Designing an antibody against a helical face of pseudouridine synthase

The site on this gammaproteobacterial pseudouridine synthase posed a problem of mixed chemistry. Its helices presented leucine, valine, alanine and methionine side chains among acidic and basic ones, with loops at the edges. Covering a nonpolar patch can pay well, but burying a neighbouring charge without a partner is costly, so a binder had to accommodate both kinds of surface.

Target sequence: MSDDSRQVHRVADSLLNIEIELRRLELWQEDRPAPEAFQSTQPFCIDTMTFPQWLQFVFLERMAMMVEAGEPLPSISGIAPMVEEHFRGLPQSGRQLQAALEEMDRLLTGEGQ

Starting antibody Fv: VH: EVQLVESGGGLVQPGGSLRLSCAASGFTFSHYVMHWVRQAPGKGLEWVASIYPYDGSTYYADSVKGRFTISADTSKNTAYLQMNSLRAEDTAVYYCARSRLFGLAYWGQGTLVTVSS VL: DIQMTQSPSSLSASVGDRVTITCRASQRKGGIIGLAWYQQKPGKAPKLLIYSFNRLQSGVPSRFSGSRSGTDFTLTISSLQPEDFATYYCQQRQNNAILTFGQGTKVEIK

Here is the predicted structure of the unmutated complex.
């Protein structure tokens, strides 16, 4: 019980931190992608969305709903490397966003429990 | 069904103390943040304090720091607000509410605290 | 400290009118998250209408909507109904524990 409570709260805080960083980096967008973009069968919707869009409109939304509903959290990994790739070669630093997603990867793989 | 029920309100003299309770049911208590929000007569909503029941972390509005203490007993699914050194401006209906990520979707009915000579 | 200022403090409108209430945050960059709107009727606890700026809470009529422009946040009622007489509050948070409410906007139906 206490381990589940800690994970749930740490995931909730991490979701908030990821949103904060997306907004600070000006990667948070007001307009939702077209409905067709959400029908991708590729990992991270890489064929229809940018990674920040996937993070905002797919990952954060689904995770927030699961956390709010008290549903079991999924086992998922590999989110942080996608952020590294997004910022490769750009002048803007994604270090704080990457750290938030490394924490999320640990929480969702069961590490740090 | 999610339920939050406040109790413990009443009339108290300035400088006095009062303890409010918020009994929770219908959800895993330790998975949520519990809040106290007050509303003085004819006035707006004011956040007072919050607690993470699972580890006891607490947060307070500047207006109540040092005077109020929020606590929780996970074995009873109950949050508490100990109010000391009460002042006339603490007169309000006190609501408890819970949240995790979204706004405060679940509120209690409120309990009235009146601080008057 | 983020302060939330609502405007107007009160308004009167007729059934069917489009009503707009604005909430402005005291800070401009990147710090406003999780903004919510509440409806409160006399003697009742507040009711959550909108969370995360523009997401409609379950059971809330679609005539309510939320939007953001910078540090200005707007609640819109597209066609005011008699049951919409109430006071409305915005609320932001810095994290999951520390909350700030606007001072409220009273909507009166003519």
């Amino acid at each position: 019980m206490s381990d589940d409570s800690r994970q749930v709260h740490r995931v909730a805080d991490s979701l908030l931190n990821i949103e904060i960083e997306l907004r600070r980096l000006e990667l948070w967008q007001e307009d939702r992608p077209a409905p067709e973009a959400f029908q991708s069968t590729q990992p991270f919707c890489i064929d229809t969305m940018t990674f920040p869009q996937w993070l905002q409109f797919v990952f954060l939304e689904r995770m927030a709903m699961m956390v709010e509903a008290g549903e079991p959290l999924p086992s998922i990994s590999g989110i942080a490397p996608m952020v590294e790739e997004h910022f490769r070669g750009l002048p803007q630093s994604g270090r704080q966003l990457q750290a938030a997603l490394e924490e999320m990867d640990r929480l969702l793989t069961g590490e740090g429990q | 069904e999610v339920q939050l029920v406040e109790s413990g309100g009443g009339l108290v003299q300035p400088g006095g103390s009062l303890r409010l309770s918020c009994a929770a049911s219908g959800f895993t208590f330790s998975h949520y943040v519990m809040h106290w929000v007050r509303q003085a007569p004819g006035k707006g909503l004011e956040w007072v304090a919050s607690i993470y029941p699972y580890d006891g972390s607490t947060y307070y509005a500047d207006s109540v720091k040092g005077r109020f203490t929020i606590s929780a007993d996970t074995s009873k699914n109950t949050a508490y607000l100990q109010m000391n050194s009460l002042r006339a401006e603490d007169t309000a209906v006190y609501y408890c509410a819970r949240s995790r990520l979204f706004g405060l979707a679940y509120w209690g009915q409120g309990t009235l605290v009146t601080v008057s000579s | 400290d983020i302060q939330m200022t609502q405007s107007p403090s009160s308004l009167s409108a007729s059934v069917g009118d489009r009503v707009t209430i604005t909430c402005r945050a005291s800070q401009r960059k990147g710090g406003i998250i999780g903004l919510a709107w509440y409806q409160q009727k006399p003697g009742k606890a507040p009711k959550l209408l909108i969370y995360s700026f523009n997401r409609l809470q379950s059971g809330v009529p679609s005539r309510f909507s939320g939007s953001r422009s910078g540090t200005d946040f707007t609640l819109t009622i597209s066609s005011l109904q008699p049951e919409d007489f109430a006071t409305y509050y915005c609320q932001q948070r810095q994290n999951n524990a520390i909350l700030t409410f606007g001072q409220g906007t009273k909507v009166e139906i003519k």

Residues are numbered sequentially along each chain, not by an antibody convention. Those marked VH or VL belong to the binder's heavy or light variable domain, and all others belong to the target. Every structure and outcome described here was predicted by a model, and none was tested experimentally.

In the starting model, VH CDR-H1 and CDR-H2 lay against Ser5, Arg6, His9 and Asp13, while CDR-H3 reached across Val8 and Ala12 to the stretch from Ala64 to Glu68. The VL loops met Asp13, the stretch from Leu16 to Arg23, and Glu61. Each variant was built on and compared with the working design, meaning the best one so far.

1. Editing VH Tyr54 to Gln was predicted to weaken binding. The tyrosine in CDR-H2 had rested against Ser5, Arg6 and His9, and with glutamine the model could not place the binder reliably. A flat ring may have covered these side chains better than a flexible amide, although no new contacts could be examined. Tyrosine was retained.

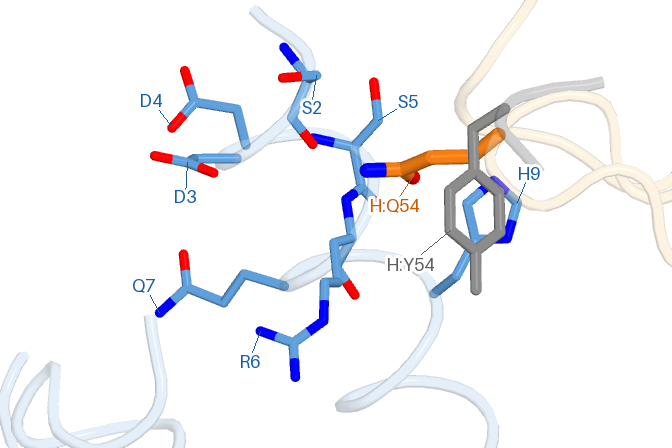
VH Tyr54 to Gln, laid onto the earlier pose near Ser5, Arg6 and His9, with the old side chain in gray, the new one in orange and target residues in blue. In every panel, a dashed line is a polar contact in that particular model; the discussion ignores those that don't recur across predictions.

2. With VH Ser30 to Leu, VL Gly31 to Ser and VL Ile32 to Asp, predicted affinity was much higher. In CDR-L1, VL Ile32 had only grazed Arg23. The aspartate formed a salt bridge with it, packed against and hydrogen-bonded to Trp28, and bonded to Glu19 through its backbone, despite lying near that like charge. VL Ser31 added contact with Glu19, whereas VH Leu30 gave up the serine's hydrogen bonds to Ser5 and His9. The pose shifted, bringing framework VL Arg68 into a salt bridge with Glu30. The new polar network plausibly outweighed the lost VH bonds, but no edit was isolated. All three entered the working design.

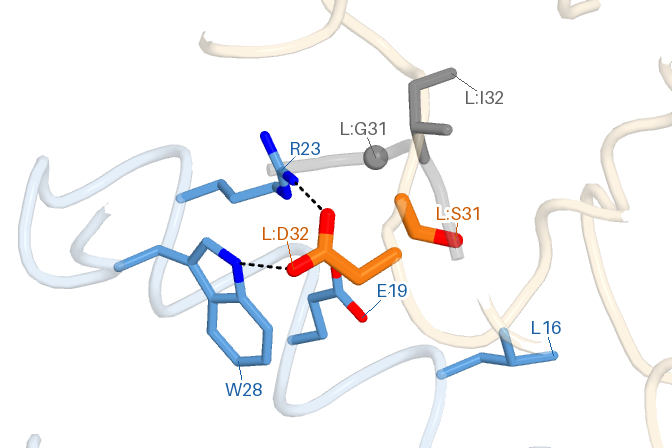
VL Ile32 to Asp and VL Gly31 to Ser near Glu19, Arg23 and Trp28, with the old binder laid onto the new pose.

3. Computed binding went up with VH Arg100 to Ile and VH Leu101 to Ile, both in CDR-H3. The arginine's salt bridge with Glu68 gave way to isoleucine packing on Val67. VH residue 101 moved from Ala64 and Val67 to Ala12, Leu15 and Leu16, and VH Phe102 gained contact with Met65 and Glu68. Better burial of nonpolar surface may have repaid the loss of the ion pair. Both edits were carried forward.

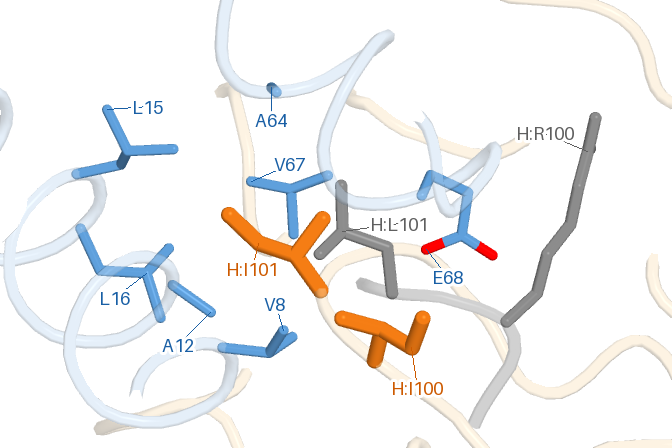
VH Arg100 to Ile and VH Leu101 to Ile among Ala12, Leu15, Leu16, Val67 and Glu68.

4. The combination of VH Asp55 to Glu, VL Arg55 to Val and VL Arg93 to Asn was expected to reduce affinity sharply. VH Asp55 had made no steady contact, but VL Arg55 had lain against Met65 and VL Arg93 against Leu16. Shortening both arginines could have removed packing as well as positive charge facing an acid-rich target. With no dependable pose, the cause remained uncertain, and the variant was dropped.

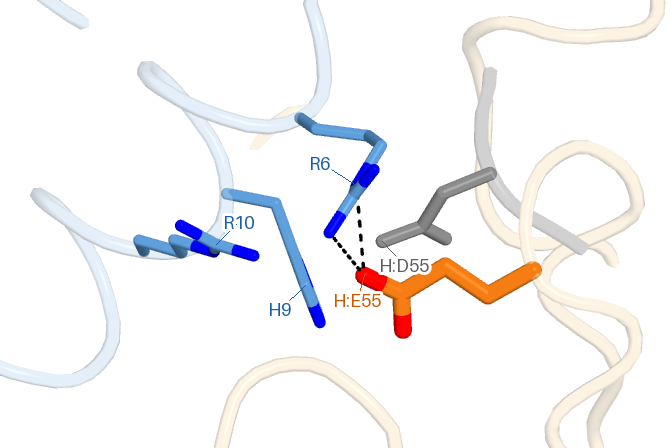
VH Asp55 to Glu near Arg6, His9 and Arg10.

5. For VH Tyr54 to Asp together with VL Asp32 to Gln, predicted affinity was lower. VH residue 54 traded its packing on Ser5 and Arg6 for contact with His9. The glutamine preserved the interactions with Glu19 and Trp28, but being neutral it could not form the salt bridge to Arg23. Either loss might have mattered, and relief of the repulsion with Glu19 apparently did not compensate. Neither edit was kept.

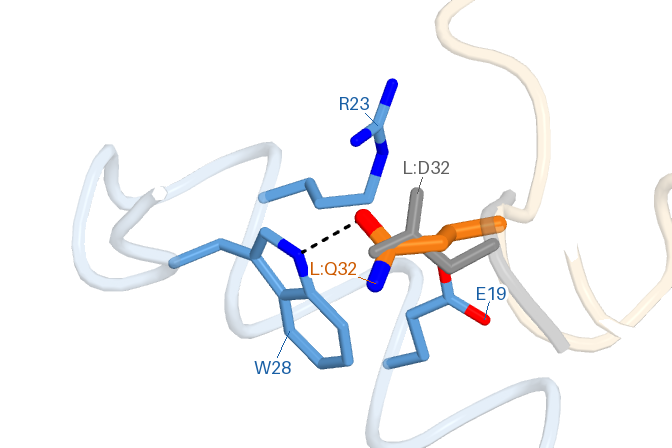
VL Asp32 to Gln beside Glu19, Arg23 and Trp28.

6. A variant carrying VH Tyr52 to Ile, VL Asp32 to Thr and VL Arg55 to His was predicted to weaken binding. VH Ile52 still touched His9, and VL His55 still touched Met65. The clearest change was at VL Thr32, which hydrogen-bonded to Glu19 but engaged neither Arg23 nor Trp28. This again suggested a role for the aspartate, though the accompanying edits prevented a firm assignment. The working design stood.

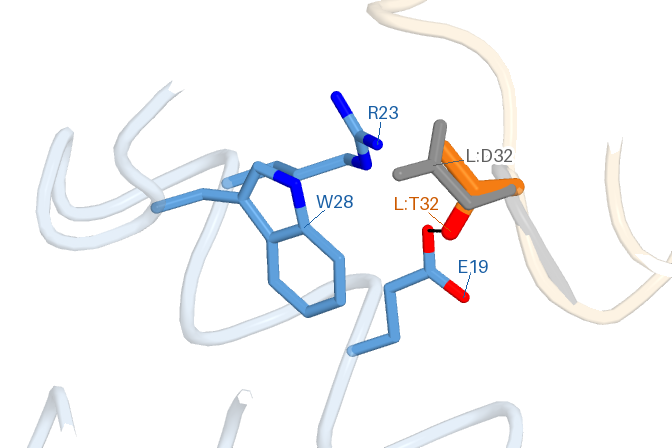
VL Asp32 to Thr with Glu19, Arg23 and Trp28.

7. Computed binding was about unchanged by VH Tyr54 to His, VL Ile33 to Tyr and VL Asn95 to Val. The histidine ring packed on Arg6 and His9. VL Tyr33 left Leu16 but kept Glu19 and Leu60, reached Trp28 and Ala64, and hydrogen-bonded to the backbone of Glu61. VL Val95 settled against Asp13, Leu16 and Asn17, where asparagine had made little contact. Elsewhere, CDR-H2 gained polar contacts with Arg10, while packing on Leu15 and Ala12 was reduced. Gains and losses may have cancelled, and the edits were not adopted.

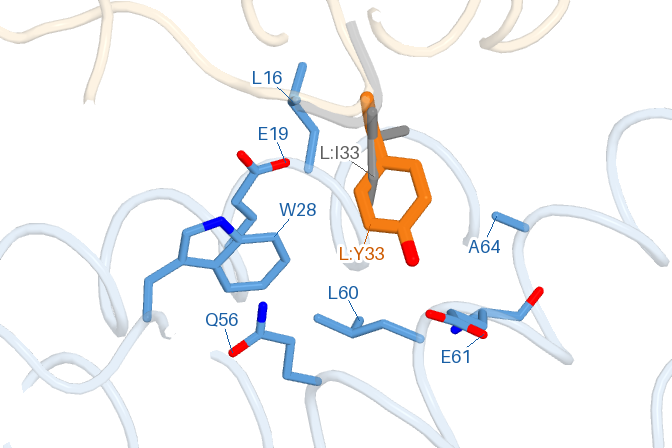
VL Ile33 to Tyr among Leu16, Glu19, Trp28, Leu60, Glu61 and Ala64.

8. Predicted affinity was far lower with VH Tyr52 to Asp, VL Gly30 to Pro and VL Gly34 to Ser. The tyrosine had packed on His9, while the glycines had merely brushed Arg23 and Leu16, respectively. No reliable complex emerged. Glycine permits backbone angles that other residues resist, so CDR-L1 may have been distorted, but replacing the ring with a charge was another possible cause. All three edits were discarded.

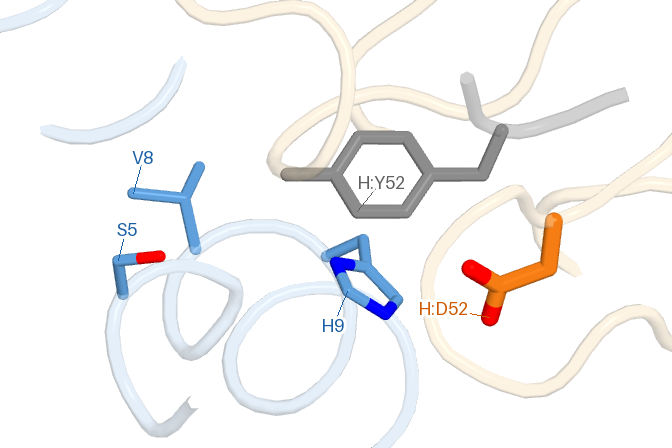
VH Tyr52 to Asp near Ser5, Val8 and His9.

9. The framework edit VL Tyr51 to Asn was expected to reduce affinity. Tyrosine had made no lasting target contact, and asparagine added a hydrogen bond to Glu68. However, VH Phe102 lost its contact with Met65 and its backbone bond to Glu68, moving toward Ala12, Leu15 and Leu16, while VH Ile101 lost Leu15. The tyrosine had probably helped to position CDR-H3, and it was kept.

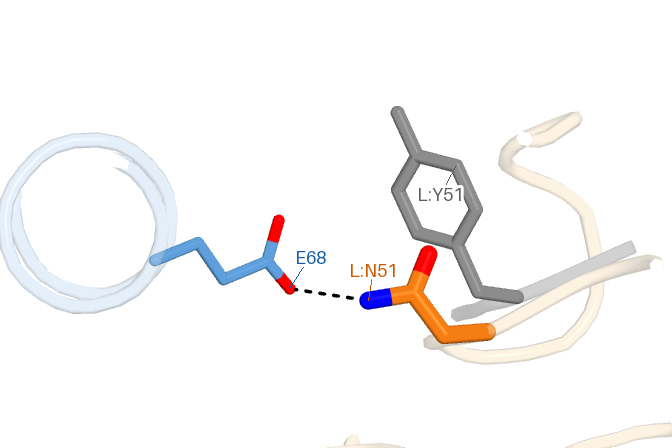
VL Tyr51 to Asn beside Glu68.

10. Computed binding went down with VL Gly34 to Ile. Where glycine had scarcely met Leu16, isoleucine packed on Leu16, Glu19 and Ile20. Yet the pose shifted, and despite some new VH contacts, hydrogen bonds were lost from VH His31 to Ser5, VH Phe102 to Glu68 and VL Asp32 to Glu19. The added side chain seemed to fit only by displacing the binder, so glycine stayed.

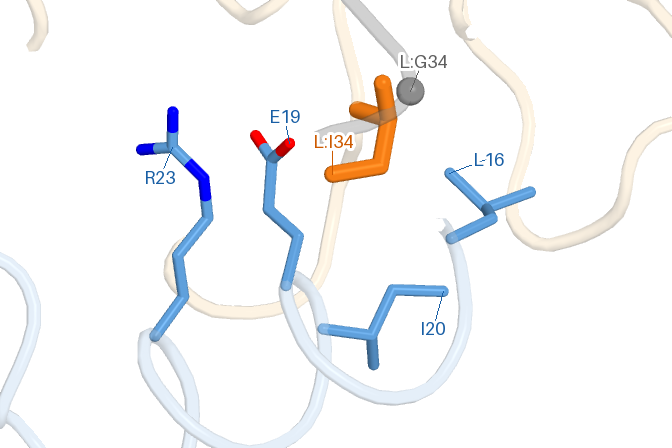
VL Gly34 to Ile near Leu16, Glu19 and Ile20, with the old binder laid onto the new pose.

11. Changing VH Ile101 to Phe was predicted to weaken binding. The ring kept Ala12 and reached Val67 but left Leu15 and Leu16, and neighbouring VH Phe102 lost Met65. Although VL Ile33 picked up Leu15, a compact branched side chain appeared to fit this nonpolar patch better than a broad ring. Isoleucine remained.

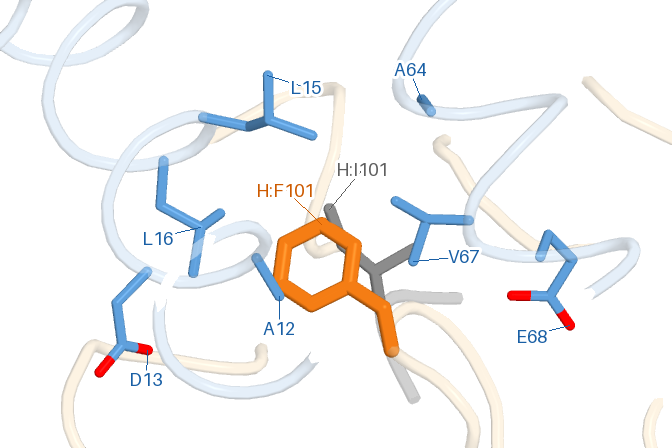
VH Ile101 to Phe among Ala12, Leu15, Leu16 and Val67.

12. With VL Asn96 to Arg, predicted affinity was higher. In the working design this CDR-L3 asparagine had packed only on Ala12. Arginine lay along His9, Ala12, Asp13 and Leu16, hydrogen-bonded to the side chain and backbone of His9, and formed a salt bridge with Asp13. VH His31 also gained a hydrogen bond to Asp4. A long aliphatic stem ending in a positive, hydrogen-bonding group seemed well matched to this mixed surface. The variant became the working design.

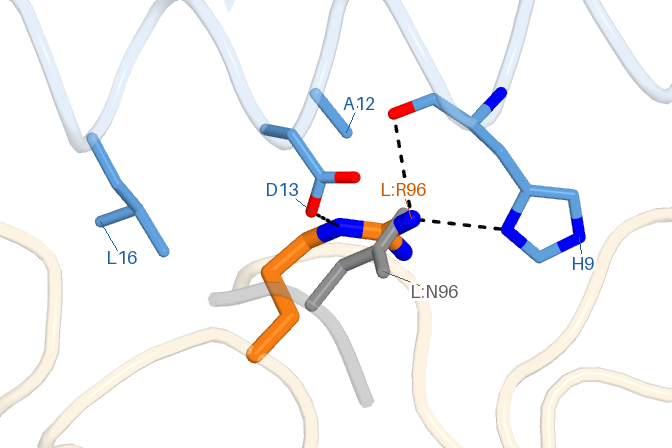
VL Asn96 to Arg beside His9, Ala12, Asp13 and Leu16.

13. Editing VL Arg96 to Trp was expected to reduce affinity greatly. Tryptophan still packed on His9 and Asp13 and bonded to Asp13 through its backbone, but the salt bridge, the hydrogen bonds to His9 and the packing on Ala12 and Leu16 disappeared. VH bonds to Asp4, His9 and Asp13 went too. Bulk apparently could not substitute for arginine's charge and flexible reach, and arginine was retained.

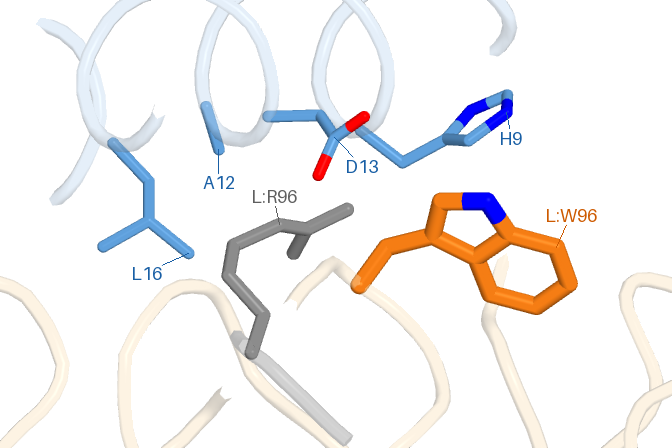
VL Arg96 to Trp with His9, Ala12, Asp13 and Leu16.

14. Computed binding went down steeply with VH His31 to Asp, VH Ile100 to Asn and VL Asn95 to Gln. The histidine's packing and hydrogen bonds at Asp4 and Ser5 were exchanged for a salt bridge to Arg6. VH Asn100 lost the isoleucine's hold on Val67 and Glu68, while VL Gln95 remained peripheral. The pose shifted, and other VH contacts with His9 and Asp13 were lost. The new ion pair was presumably too little to offset these changes, and the variant was set aside.

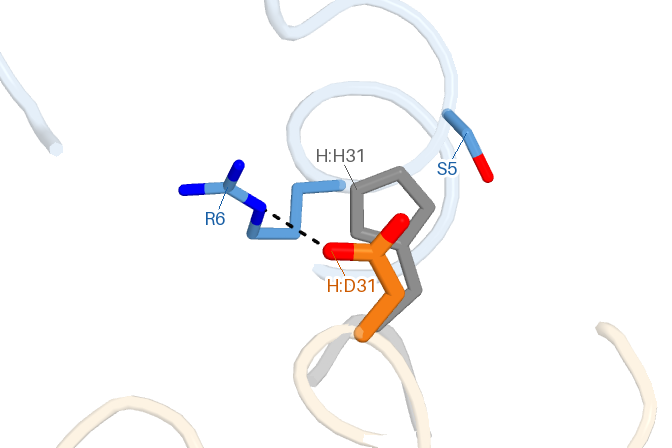
VH His31 to Asp near Ser5 and Arg6, with the old binder laid onto the new pose.

15. Predicted affinity was lower for VH Phe102 to Arg. The backbone hydrogen bond and packing at Glu68 survived, but contact with Ala64 and Met65 did not, and no salt bridge formed. This position seemed to need nonpolar coverage more than a charge opposite to that of Glu68. Phenylalanine stayed.

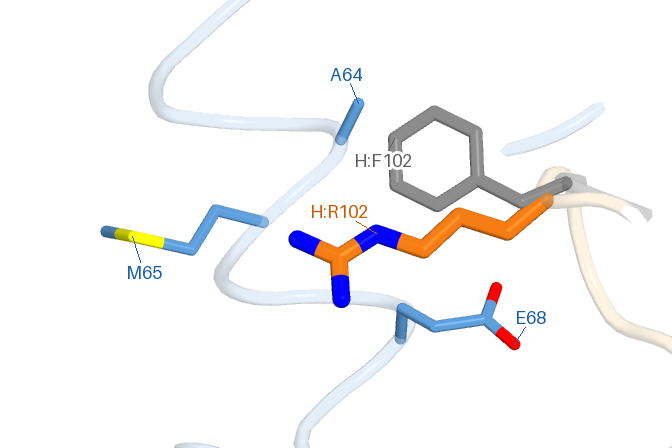
VH Phe102 to Arg beside Ala64, Met65 and Glu68.

16. Pairing VH Phe102 to Gln with VL Gly34 to Asp was predicted to weaken binding severely. The model found no trustworthy pose. The first edit removed the ring that had covered Ala64 and Met65, and the second put a charged side chain where glycine had lain near Leu16. Both were plausible liabilities, given the earlier single edits at these positions, but their shares could not be separated. Neither was kept.

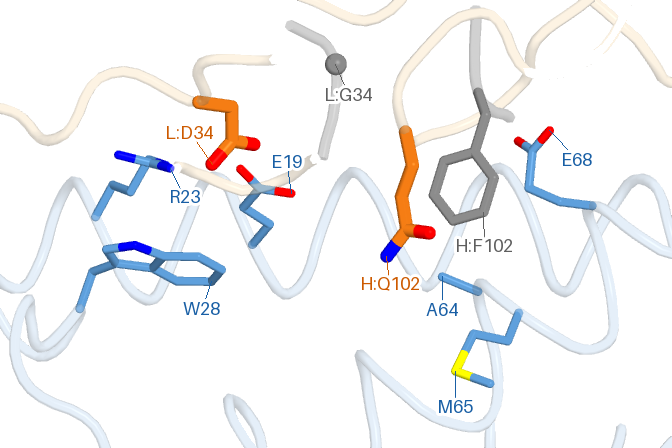
VH Phe102 to Gln and VL Gly34 to Asp, with Glu19, Arg23, Trp28, Ala64, Met65 and Glu68.

17. With VH Leu30 to Trp, VH Tyr32 to Lys and VH Tyr54 to Asn, predicted affinity was much lower. VH residue 30 lost its backbone bond to His9, and the lysine made no steady contact where tyrosine had grazed His9. VH Asn54 only skimmed Ser5 and Arg6, whereas the ring had packed on Arg6 and His9. CDR-H3 also lost contact with Leu15 and Met65. The grip on the N-terminal helix appeared to loosen, though no one edit could be blamed. The working design was unchanged.

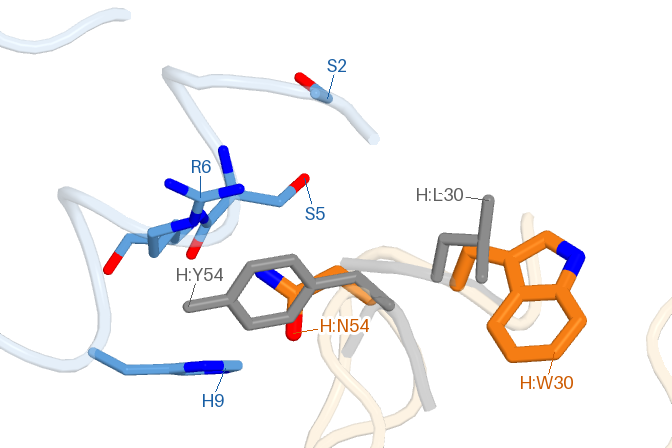
VH Tyr54 to Asn and VH Leu30 to Trp near Ser5, Arg6 and His9, with the old binder laid onto the new pose.

The best design overall was variant 12, with a confidently modelled interface and a predicted affinity far higher than that of the start. It carried VH Leu30, Ile100 and Ile101, together with VL Ser31, Asp32 and Arg96.

Final sequence: VH: EVQLVESGGGLVQPGGSLRLSCAASGFTFLHYVMHWVRQAPGKGLEWVASIYPYDGSTYYADSVKGRFTISADTSKNTAYLQMNSLRAEDTAVYYCARSIIFGLAYWGQGTLVTVSS VL: DIQMTQSPSSLSASVGDRVTITCRASQRKGSDIGLAWYQQKPGKAPKLLIYSFNRLQSGVPSRFSGSRSGTDFTLTISSLQPEDFATYYCQQRQNRAILTFGQGTKVEIK

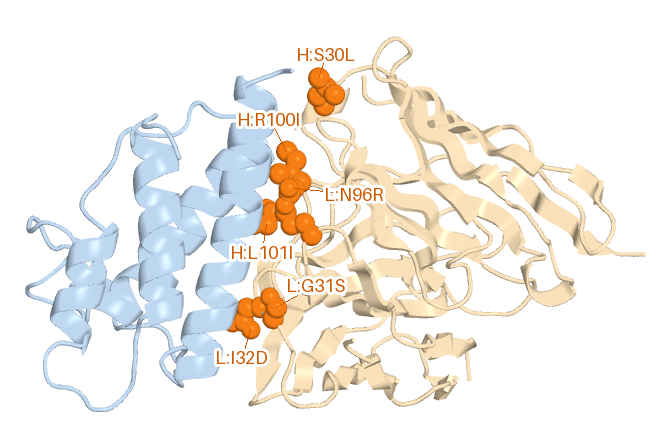
The whole final complex, with the target in pale blue, the binder in pale orange and side chains that differ from the start as orange spheres.

The predictions favored a nonpolar CDR-H3 flanked by well-placed polar groups. In the centre, they favored branched aliphatic side chains at VH 100 and 101, against Val67 and the patch of Ala12, Leu15 and Leu16, with VH Phe102 over Ala64 and Met65. On the N-terminal helix, the clearest preference was for VL Arg96, pairing with Asp13 and bonding to His9, alongside VH His31 at Asp4 and Ser5 and rings at VH 52 and 54 against His9. At the other flank, the favored designs had VL Asp32 engaging Arg23 and Trp28, although that residue was never changed alone.

The predictions argued against large aromatics at VH 101 or VL 96, polar replacements for VH Phe102, and small or flexible polar groups at VH 54. They also favored keeping VL Gly34 and VL Tyr51, which scarcely met the target but seemed to preserve the fit of their neighbours. A new hydrogen bond or extra packing tended not to improve predicted binding when it displaced contacts already in place.